Client: My target is a DUF2934 domain-containing protein from Verrucomicrobiota, possibly just one domain of it, and my binder is an antibody Fv.

Target sequence: MMKGAAMKKKAGKKGEPVEQPNPVTPGVTKALVRQHAYEMFRDKLPDRPLTLEDWVLAEKDLVSSMEAENAPK

Starting design: VH: QVQLVQSGAEVRKPGASTKVSCKASGYNIYIRSVHWVRQAPGQGLEWMGIIKPSKGRTTYAQKLQGRVTMTRDTSTSTVYMELSSLRSEDTAVYYCARTVIYPDVDGKHLRYWGQGTLVTVSS VL: QSVLTQPSSVSGTPGQRVTISCSGSSSKIDDDIVNWYQQLPGTAPKLLIYGDNNRPSGVPDRFSGSKSGTSASLAISGLQSEDEADYYCAAHDFTEYEEVFGGGTKLTVL

The predicted pose of the binder on its target:
């Protein structure tokens, strides 16, 4: 309950800063989303921690930026 | 085939500005971030900043904040780095490099690099 | 001076294995993603290893990466004369929100 409940509580307030949620898109890691979010929102950091909306936008933008690796074969 | 082709070498006086171009081909520049990295003679690589051309969003190294401006022209698939108030220590080779992000691994990196542009600052 | 520390130089003889270390403060460096770049004399850097131990196409399997705690390493086995180059690690500084390169390591093949 503790981890899931704490994150759900934060997710219930629009615009409020939250701990980074787990990514929902297959092939996306927490580290990729975190670094992409920091790049996207650098202008606001560290003055304002990221909100749930920010994390969702970062994951969406990250997914649109991903590429298939060309096979070495 | 992804290529990044940079503008030619420049010589500038202290206090002037330089604007280096990086023309991309083989991909949609609009959706890919471009980094700028410089290297003074005999020194290591120094990150300068990043631009995402879709909205022109930029982040600059704190050391260079206030002197560097990165812009783009999506119609010509070109990004630009402008460095103002040049000093002799700004003498360096300036590289553009494109971000690549692969799924399923922590695969964010600079796969494609321009050939470099030497900017010499001398009186 | 970089926040990512590399030895300034390493050397080896053909056929040997060499390693190049890269370390930074865990309070400043995001070591979940560490990349390695090779720079041959007079050329642009080239991606060598990304993430933990992933090689882009065209990079021989004698190049490998590893991480342990707050440290990353590049290993080159079967050392060849064309491996003589400068090598840089790179990672994200999460306190300044910037990318950082290590100071670089010159590899000499004796």
């Amino acid at each position: 309950m503790m981890k899931g409940a704490a994150m759900k509580k934060k997710a219930g307030k629009k615009g409020e800063p939250v701990e980074q949620p787990n990514p929902v898109t297959p092939g996306v890691t927490k580290a990729l989303v975190r670094q992409h979010a920091y790049e996207m929102f650098r202008d606001k950091l560290p003055d304002r921690p990221l909100t749930l909306e920010d994390w969702v936008l970062a994951e969406k933008d990250l997914v649109s930026s991903m590429e298939a690796e060309n096979a070495p074969k | 085939q992804v290529q990044l082709v940079q503008s030619g070498a420049e010589v500038r006086k202290p206090g002037a500005s330089t604007k280096v171009s990086c023309k991309a081909s083989g991909y949609n520049i609009y959706i890919r971030s471009v980094h700028w990295v410089r290297q003074a003679p005999g020194q290591g690589l120094e990150w300068m900043g990043i631009i995402k051309p879709s909205k022109g969003r930029t982040t600059y190294a704190q050391k260079l904040q206030g002197r560097v401006t990165m812009t783009r022209d999506t119609s010509t698939s070109t990004v630009y780095m402008e460095l103002s108030s040049l000093r002799s220590e700004d003498t360096a080779v300036y590289y553009c490099a494109r971000t690549v992000i692969y799924p399923d691994v922590d695969g964010k990196h600079l796969r494609y690099w321009g050939q470099g542009t030497l900017v010499t600052v001398s009186s | 001076q970089s926040v990512l520390t590399q030895p300034s130089s390493v050397s080896g003889t053909p056929g040997q294995r060499v390693t190049i270390s890269c370390s930074g403060s865990s309070s400043k460096i995001d070591d979940d993603i560490v990349n390695w770049y090779q720079q041959l004399p007079g050329t642009a850097p080239k991606l060598l290893i990304y993430g933990d131990n992933n090689r882009p196409s065209g990079v021989p399997d004698r190049f490998s990466g590893s991480k342990s705690g707050t440290s990353a390493s590049l290993a080159i086995s079967g050392l060849q004369s064309e491996d003589e180059a400068d090598y840089y690690c790179a990672a994200h500084d999460f306190t300044e929100y910037e990318e950082v390169f290590g100071g670089g390591t010159k590899l000499t093949v004796l």

How does the design sit?

Consultant: Every structure and outcome here is a computational prediction, with no assay behind it. Numbering runs sequentially along each chain, without an antibody scheme, and residues with no heavy-chain or light-chain label are the target's.

Heavy-chain CDR-H3 reaches from the target's loop at G27 to its tail around E67, setting heavy-chain I101 against L32, L62 and M66. Heavy-chain R32 and R98 form salt bridges with E67, heavy-chain K52 with D61, and heavy-chain K108 with E39. Light-chain CDR-L1 and CDR-L3 lie along the target helix carrying R34, Q35, Y38 and R42. This design is our first reference, and any improvement replaces it.

Client: In CDR-H3, heavy-chain Y102 rests on target A68 and E69. Is heavy-chain Y102I a good idea or a bad idea for binding?

Consultant: A bad idea; predicted binding drops, so the reference stays. The variant has no reliable pose to inspect, but a short, branched isoleucine probably cannot cover the target's tail as a broad ring does.

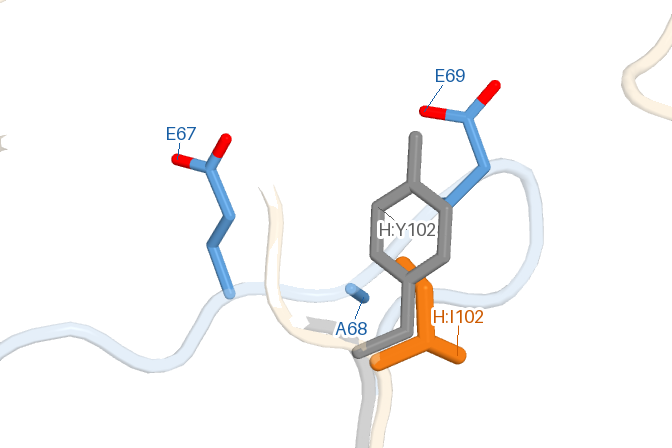
Heavy-chain Y102I beside target E67, A68 and E69, with the old side chain in gray, the new one in orange and target residues in blue. These views use one predicted model apiece and draw its polar contacts as dashes; some don't hold up in repeat predictions, and the text doesn't count them.

Client: Light-chain H92, in CDR-L3, touches target Q35. I'm curious whether light-chain H92F holds the target more firmly than the reference does.

Consultant: Yes, more firmly in the prediction, and it becomes the reference. The phenylalanine lies against Q35, Y38 and E39, and light-chain F94 gains R34 and Q35, although light-chain D30 loses its polar bonds to them. A larger, less polar ring seems to fit this helix face better.

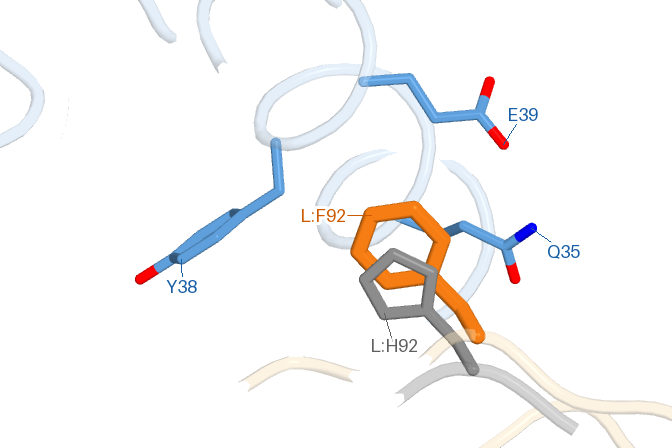
Light-chain H92F with target Q35, Y38 and E39.

Client: In the same loop, light-chain F94 covers target R34, Q35 and Y38, and light-chain Y97 covers Y38, R42 and L45. Can I order light-chain F94D with Y97V without worrying about losing binding?

Consultant: No, predicted binding falls sharply, and no trustworthy pose emerges. Removing two rings may leave the helix poorly covered, but this round cannot apportion the loss between the edits.

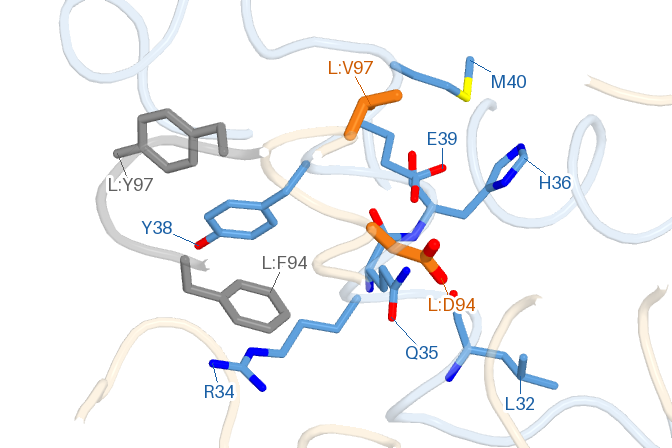
Light-chain F94D and Y97V laid onto the earlier pose, near target R34, Q35, Y38 and E39.

Client: Heavy-chain I101 nestles against target L32, L62 and M66, and its backbone hydrogen-bonds to that of E67. Is heavy-chain I101K harmful or helpful to the complex?

Consultant: Very harmful, by the prediction. The pose becomes uncertain, so I can only infer the cause: lysine would bury a charge among hydrophobic side chains that suit a compact, greasy partner.

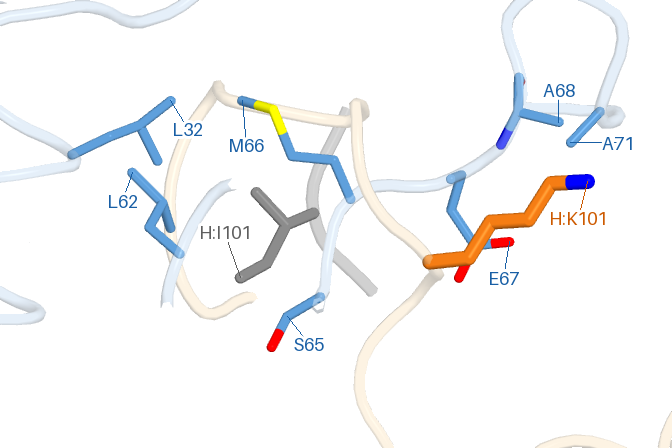
Heavy-chain I101K laid onto the earlier pose, near target L32, L62, M66 and E67.

Client: Light-chain E99, in CDR-L3, hydrogen-bonds to target Q35 and sits near the similarly charged E39. Is binding impaired by light-chain E99N?

Consultant: No, predicted binding is preserved, though without a gain the reference stays. Asparagine removes the repulsion and hydrogen-bonds to E39 instead of Q35. The gains and losses may simply cancel.

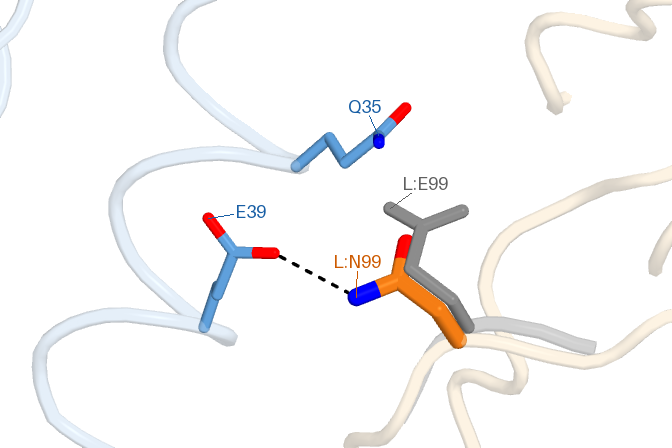
Light-chain E99N with target Q35 and E39.

Client: Light-chain F92 spans target Q35, Y38 and E39. Light-chain F92S: good idea or bad idea?

Consultant: A bad idea; computed affinity plunges, and the complex has no dependable pose. Serine is probably much too small to fill the space the ring occupies against the helix.

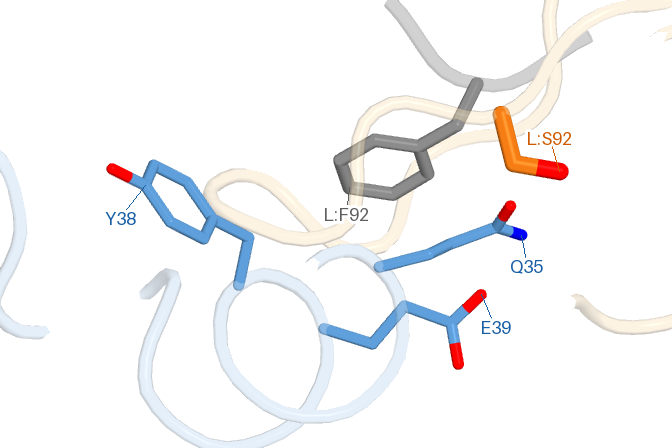
Light-chain F92S laid onto the earlier pose, with target Q35, Y38 and E39.

Client: Heavy-chain P103, in CDR-H3, leans on target G27 and M66. I'd appreciate your insight on whether heavy-chain P103R leaves the target bound more firmly.

Consultant: Yes, the modelled grip is firmer, and this is the new reference. Arginine keeps both contacts and hydrogen-bonds to the backbone of E67, while heavy-chain Y102 picks up N70 and A71. Its long, hydrogen-donating side chain likely helps secure the tail in a way proline cannot.

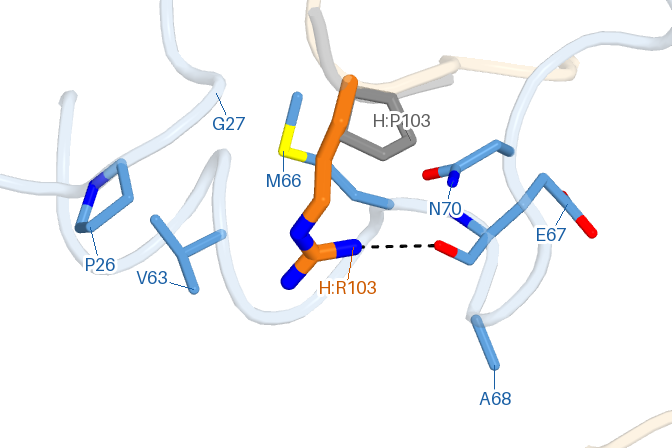
Heavy-chain P103R with target G27, M66, E67 and A68.

Client: Next door, heavy-chain D104 touches target G27 and shares a backbone hydrogen bond with it. Can I safely order heavy-chain D104N?

Consultant: Yes, binding is expected to hold steady; the reference is unchanged. Asparagine keeps both interactions. A bond between backbones presumably cares little whether this side chain is charged.

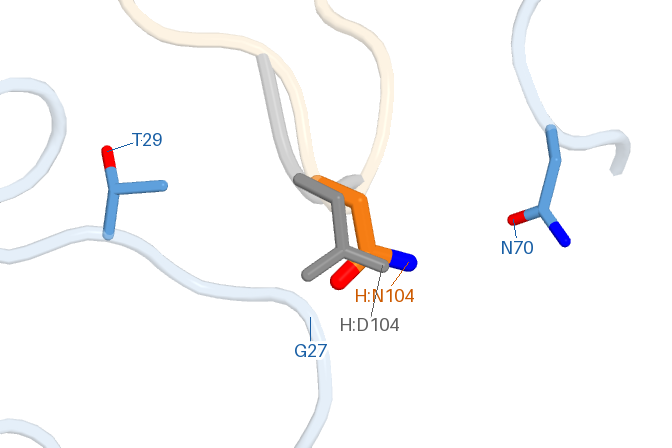
Heavy-chain D104N with target G27, T29 and N70.

Client: Heavy-chain R57, in CDR-H2, touches target M40 and pairs with D61. Heavy-chain I101 sits on L32, L62, S65 and M66, and light-chain Y97 on Y38, R42 and L45. Are heavy-chain R57F and I101F plus light-chain Y97E harmful or helpful?

Consultant: Strongly harmful in the prediction. Heavy-chain F57 finds no lasting partner, heavy-chain F101 lacks the backbone bond to E67, and heavy-chain K52 loses its hydrogen bonds. Light-chain E97 gains a salt bridge to R42 but leaves Y38. The new bridge apparently cannot offset these losses, though no single edit can be blamed.

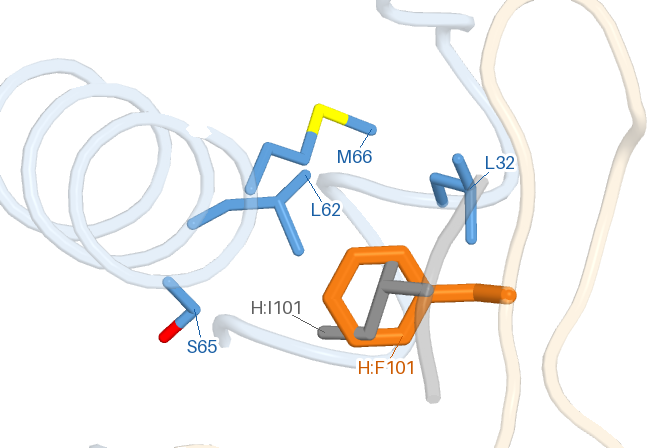
Heavy-chain I101F with target L32, L62, S65 and M66.

Client: Heavy-chain K52, in CDR-H2, bonds with target D61, S64 and S65. Heavy-chain D104 holds G27, and light-chain Y97 still covers Y38, R42 and L45. Do heavy-chain K52N and D104N with light-chain Y97A impair binding?

Consultant: No, computed binding is about the same, and we keep the reference. Heavy-chain N52 only grazes D61, heavy-chain N104 retains G27, and light-chain A97 touches just R42. Light-chain E96 gains a backbone bond to R42, but the contacts don't really explain why so much loss is tolerated.

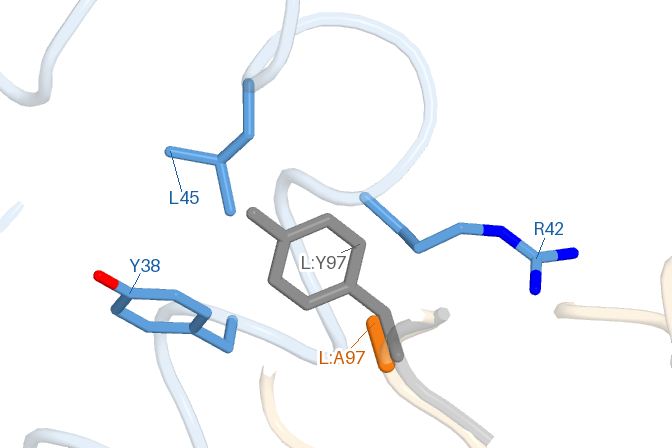
Light-chain Y97A with target Y38, R42 and L45.

Client: In CDR-H3, heavy-chain I101 fills its hydrophobic patch, heavy-chain Y102 lies along target E67, N70, A71 and P72, and heavy-chain D104 meets G27. Are heavy-chain I101H, Y102M and D104Y together a good idea?

Consultant: A bad one; predicted binding drops steeply. The pose shifts, and the new histidine and methionine merely brush the tail. The tyrosine touches G27 and M66 without the backbone bond, and heavy-chain R32 loses its bridge to E67. Together, the edits probably disrupt how the loop seats.

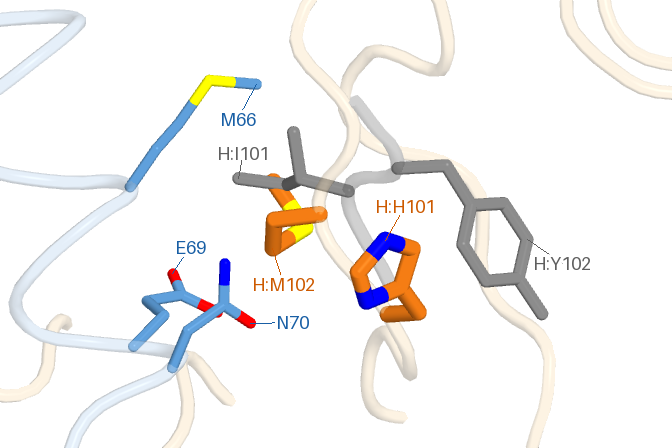
Heavy-chain I101H and Y102M near target M66, E69 and N70, with the old binder laid onto the new pose.

Client: Back to light-chain F92, against target Q35, Y38 and E39. Would light-chain F92L hold the target more firmly?

Consultant: No, less firmly, the prediction says. Leucine keeps only Y38, and light-chain F94 loses Q35. Considering histidine and serine too, I infer that this spot favors a broad, flat, nonpolar side chain; being hydrophobic is not enough.

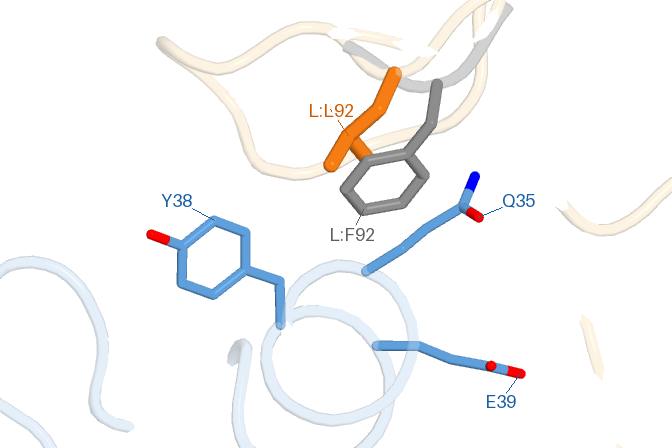
Light-chain F92L with target Q35, Y38 and E39.

Client: Light-chain Y50, in the framework, just skims target A71 and P72. Can I order light-chain Y50W without risking binding?

Consultant: No, binding is expected to drop. Tryptophan does settle against A71, but heavy-chain I101, D104 and D106 lose contact with S65, G27 and A31, respectively. The extra bulk may nudge CDR-H3 out of place.

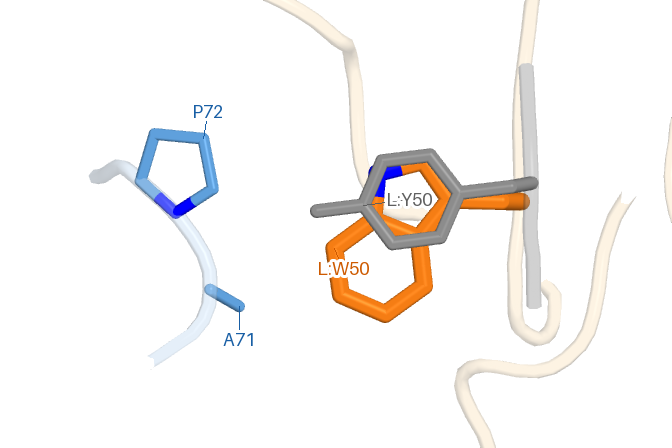
Light-chain Y50W with target A71 and P72.

Client: Heavy-chain R57 lies against target M40 and forms a salt bridge with D61. Is heavy-chain R57I harmful or helpful?

Consultant: Harmful, as modelled. Isoleucine makes no stable contact, and heavy-chain K52 loses hydrogen bonds to D61 and S64. Arginine's reach and positive charge probably both matter here, consistent with phenylalanine also finding no partner.

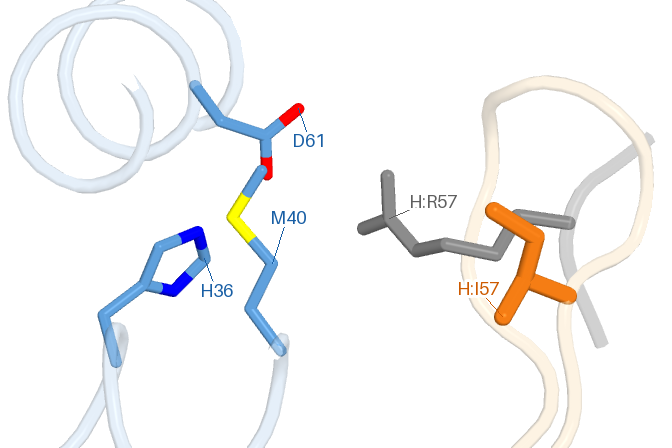
Heavy-chain R57I with target H36, M40 and D61.

Client: Heavy-chain S33, in CDR-H1, has no steady hold on the target, while heavy-chain D104 has its backbone bond to G27. Is binding impaired by heavy-chain S33F with D104N?

Consultant: Not at all; predicted binding is enhanced, and both edits enter the reference. The phenylalanine reaches target H36 and S65, and the asparagine keeps G27. Since heavy-chain D104N alone is neutral, the gain likely comes from the ring filling unused space.

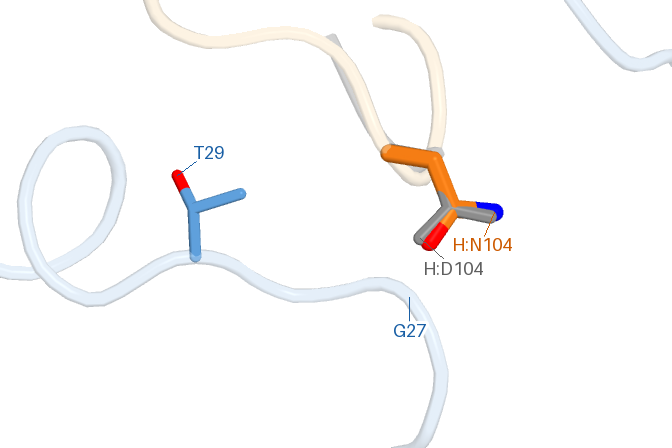
Heavy-chain D104N with target G27 and T29.

Client: Light-chain D32 in CDR-L1 and light-chain T95 in CDR-L3 make no consistent contact, and light-chain Y97 now rests on target Y38 and R42. Light-chain D32F, T95G and Y97V: good idea or bad idea?

Consultant: A good idea; predicted affinity rises, and all three carry forward. The phenylalanine and glycine still lack steady contacts. The valine keeps Y38 and R42 and adds a backbone hydrogen bond to R42. Elsewhere, light-chain D31 pairs with R34, and heavy-chain R103 bonds to the backbone of A68. The loops may settle better, but I can't credit one edit. Valine being acceptable here does cast suspicion on light-chain F94D in the earlier pair.

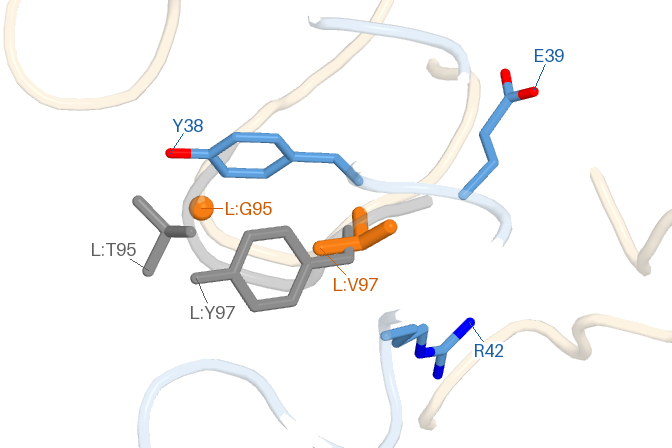
Light-chain Y97V and T95G with target Y38, E39 and R42.

Client: Heavy-chain I31, in CDR-H1, grazes target S64 and S65. Heavy-chain Y102 lines E67, N70, A71 and P72, and light-chain D31 pairs with R34. I'm curious whether heavy-chain I31V and Y102Q with light-chain D31L bind more firmly.

Consultant: No, far less firmly in the prediction, so the reference stands. The valine loses touch, the glutamine only brushes the target, and the leucine meets A31 and R34 but cannot form a salt bridge. Losing the ring and losing the charge pair could both contribute.

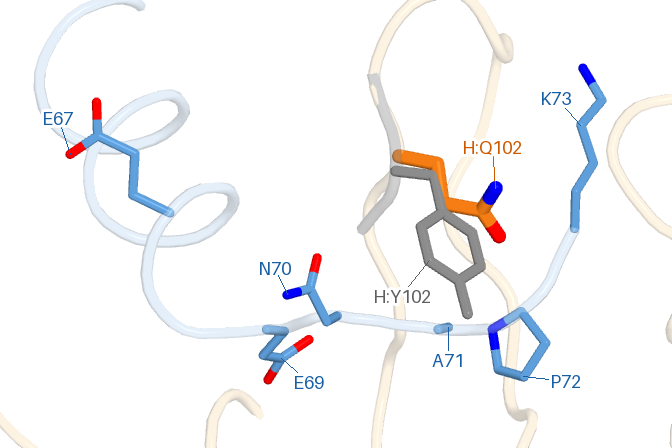
Heavy-chain Y102Q with target E67, N70, A71 and P72.

Client: Heavy-chain R57 pairs with target D61, heavy-chain Y102 covers the tail, and light-chain F94 covers R34, Q35 and Y38. Can I order heavy-chain R57S and Y102R with light-chain F94D without losing binding?

Consultant: No, expect a large predicted loss. The serine has no steady partner. The arginine hydrogen-bonds to the backbone of A71 and P72, and the aspartate pairs with R34 and still touches Y38. These polar bonds seemingly cannot replace two rings and the D61 bridge, though the individual costs are unresolved.

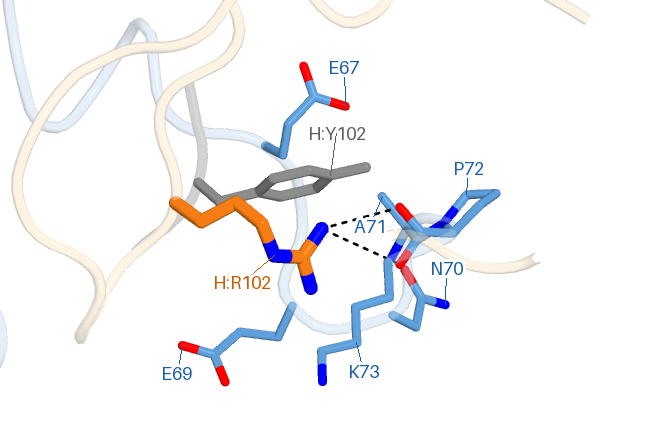
Heavy-chain Y102R with target E67, N70, A71 and P72.

Client: Which design comes out best overall?

Consultant: The current reference, with heavy-chain S33F, P103R and D104N and light-chain D32F, H92F, T95G and Y97V. Its modelled interface is confident, and it is predicted to bind far better than the start.

Final design: VH: QVQLVQSGAEVRKPGASTKVSCKASGYNIYIRFVHWVRQAPGQGLEWMGIIKPSKGRTTYAQKLQGRVTMTRDTSTSTVYMELSSLRSEDTAVYYCARTVIYRNVDGKHLRYWGQGTLVTVSS VL: QSVLTQPSSVSGTPGQRVTISCSGSSSKIDDFIVNWYQQLPGTAPKLLIYGDNNRPSGVPDRFSGSKSGTSASLAISGLQSEDEADYYCAAFDFGEVEEVFGGGTKLTVL

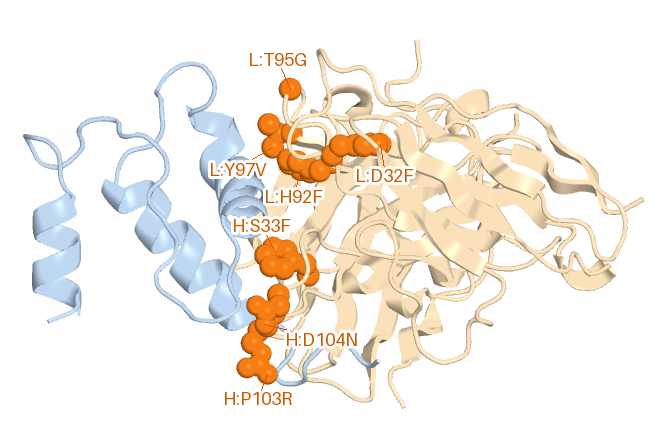
The whole final complex, with the target in pale blue, the binder in pale orange and side chains that differ from the start as orange spheres.

Client: So what does this target want from a binder?

Consultant: The predictions favor nonpolar packing supported by well-placed charges. On the target helix around Q35 and Y38, they prefer phenylalanine at light-chain 92 and probably 94, while light-chain 97 can be smaller. The L32, L62 and M66 patch suits isoleucine at heavy-chain 101. The tail suits tyrosine at heavy-chain 102 and arginine at 103, and H36 and S65 welcome phenylalanine at heavy-chain 33.

The best model also meets target D61, E67 and E39 with positive side chains, including heavy-chain R57, R32, R98 and K108, although only R57 among these is tested alone. Heavy-chain 104 takes aspartate or asparagine equally well.

The predictions argue against burying a charge at heavy-chain 101, shrinking light-chain 92, removing the ring at heavy-chain 102 or the arginine at heavy-chain 57, and enlarging light-chain 50 to tryptophan. They also warn that a new salt bridge need not make up for the packing it replaces.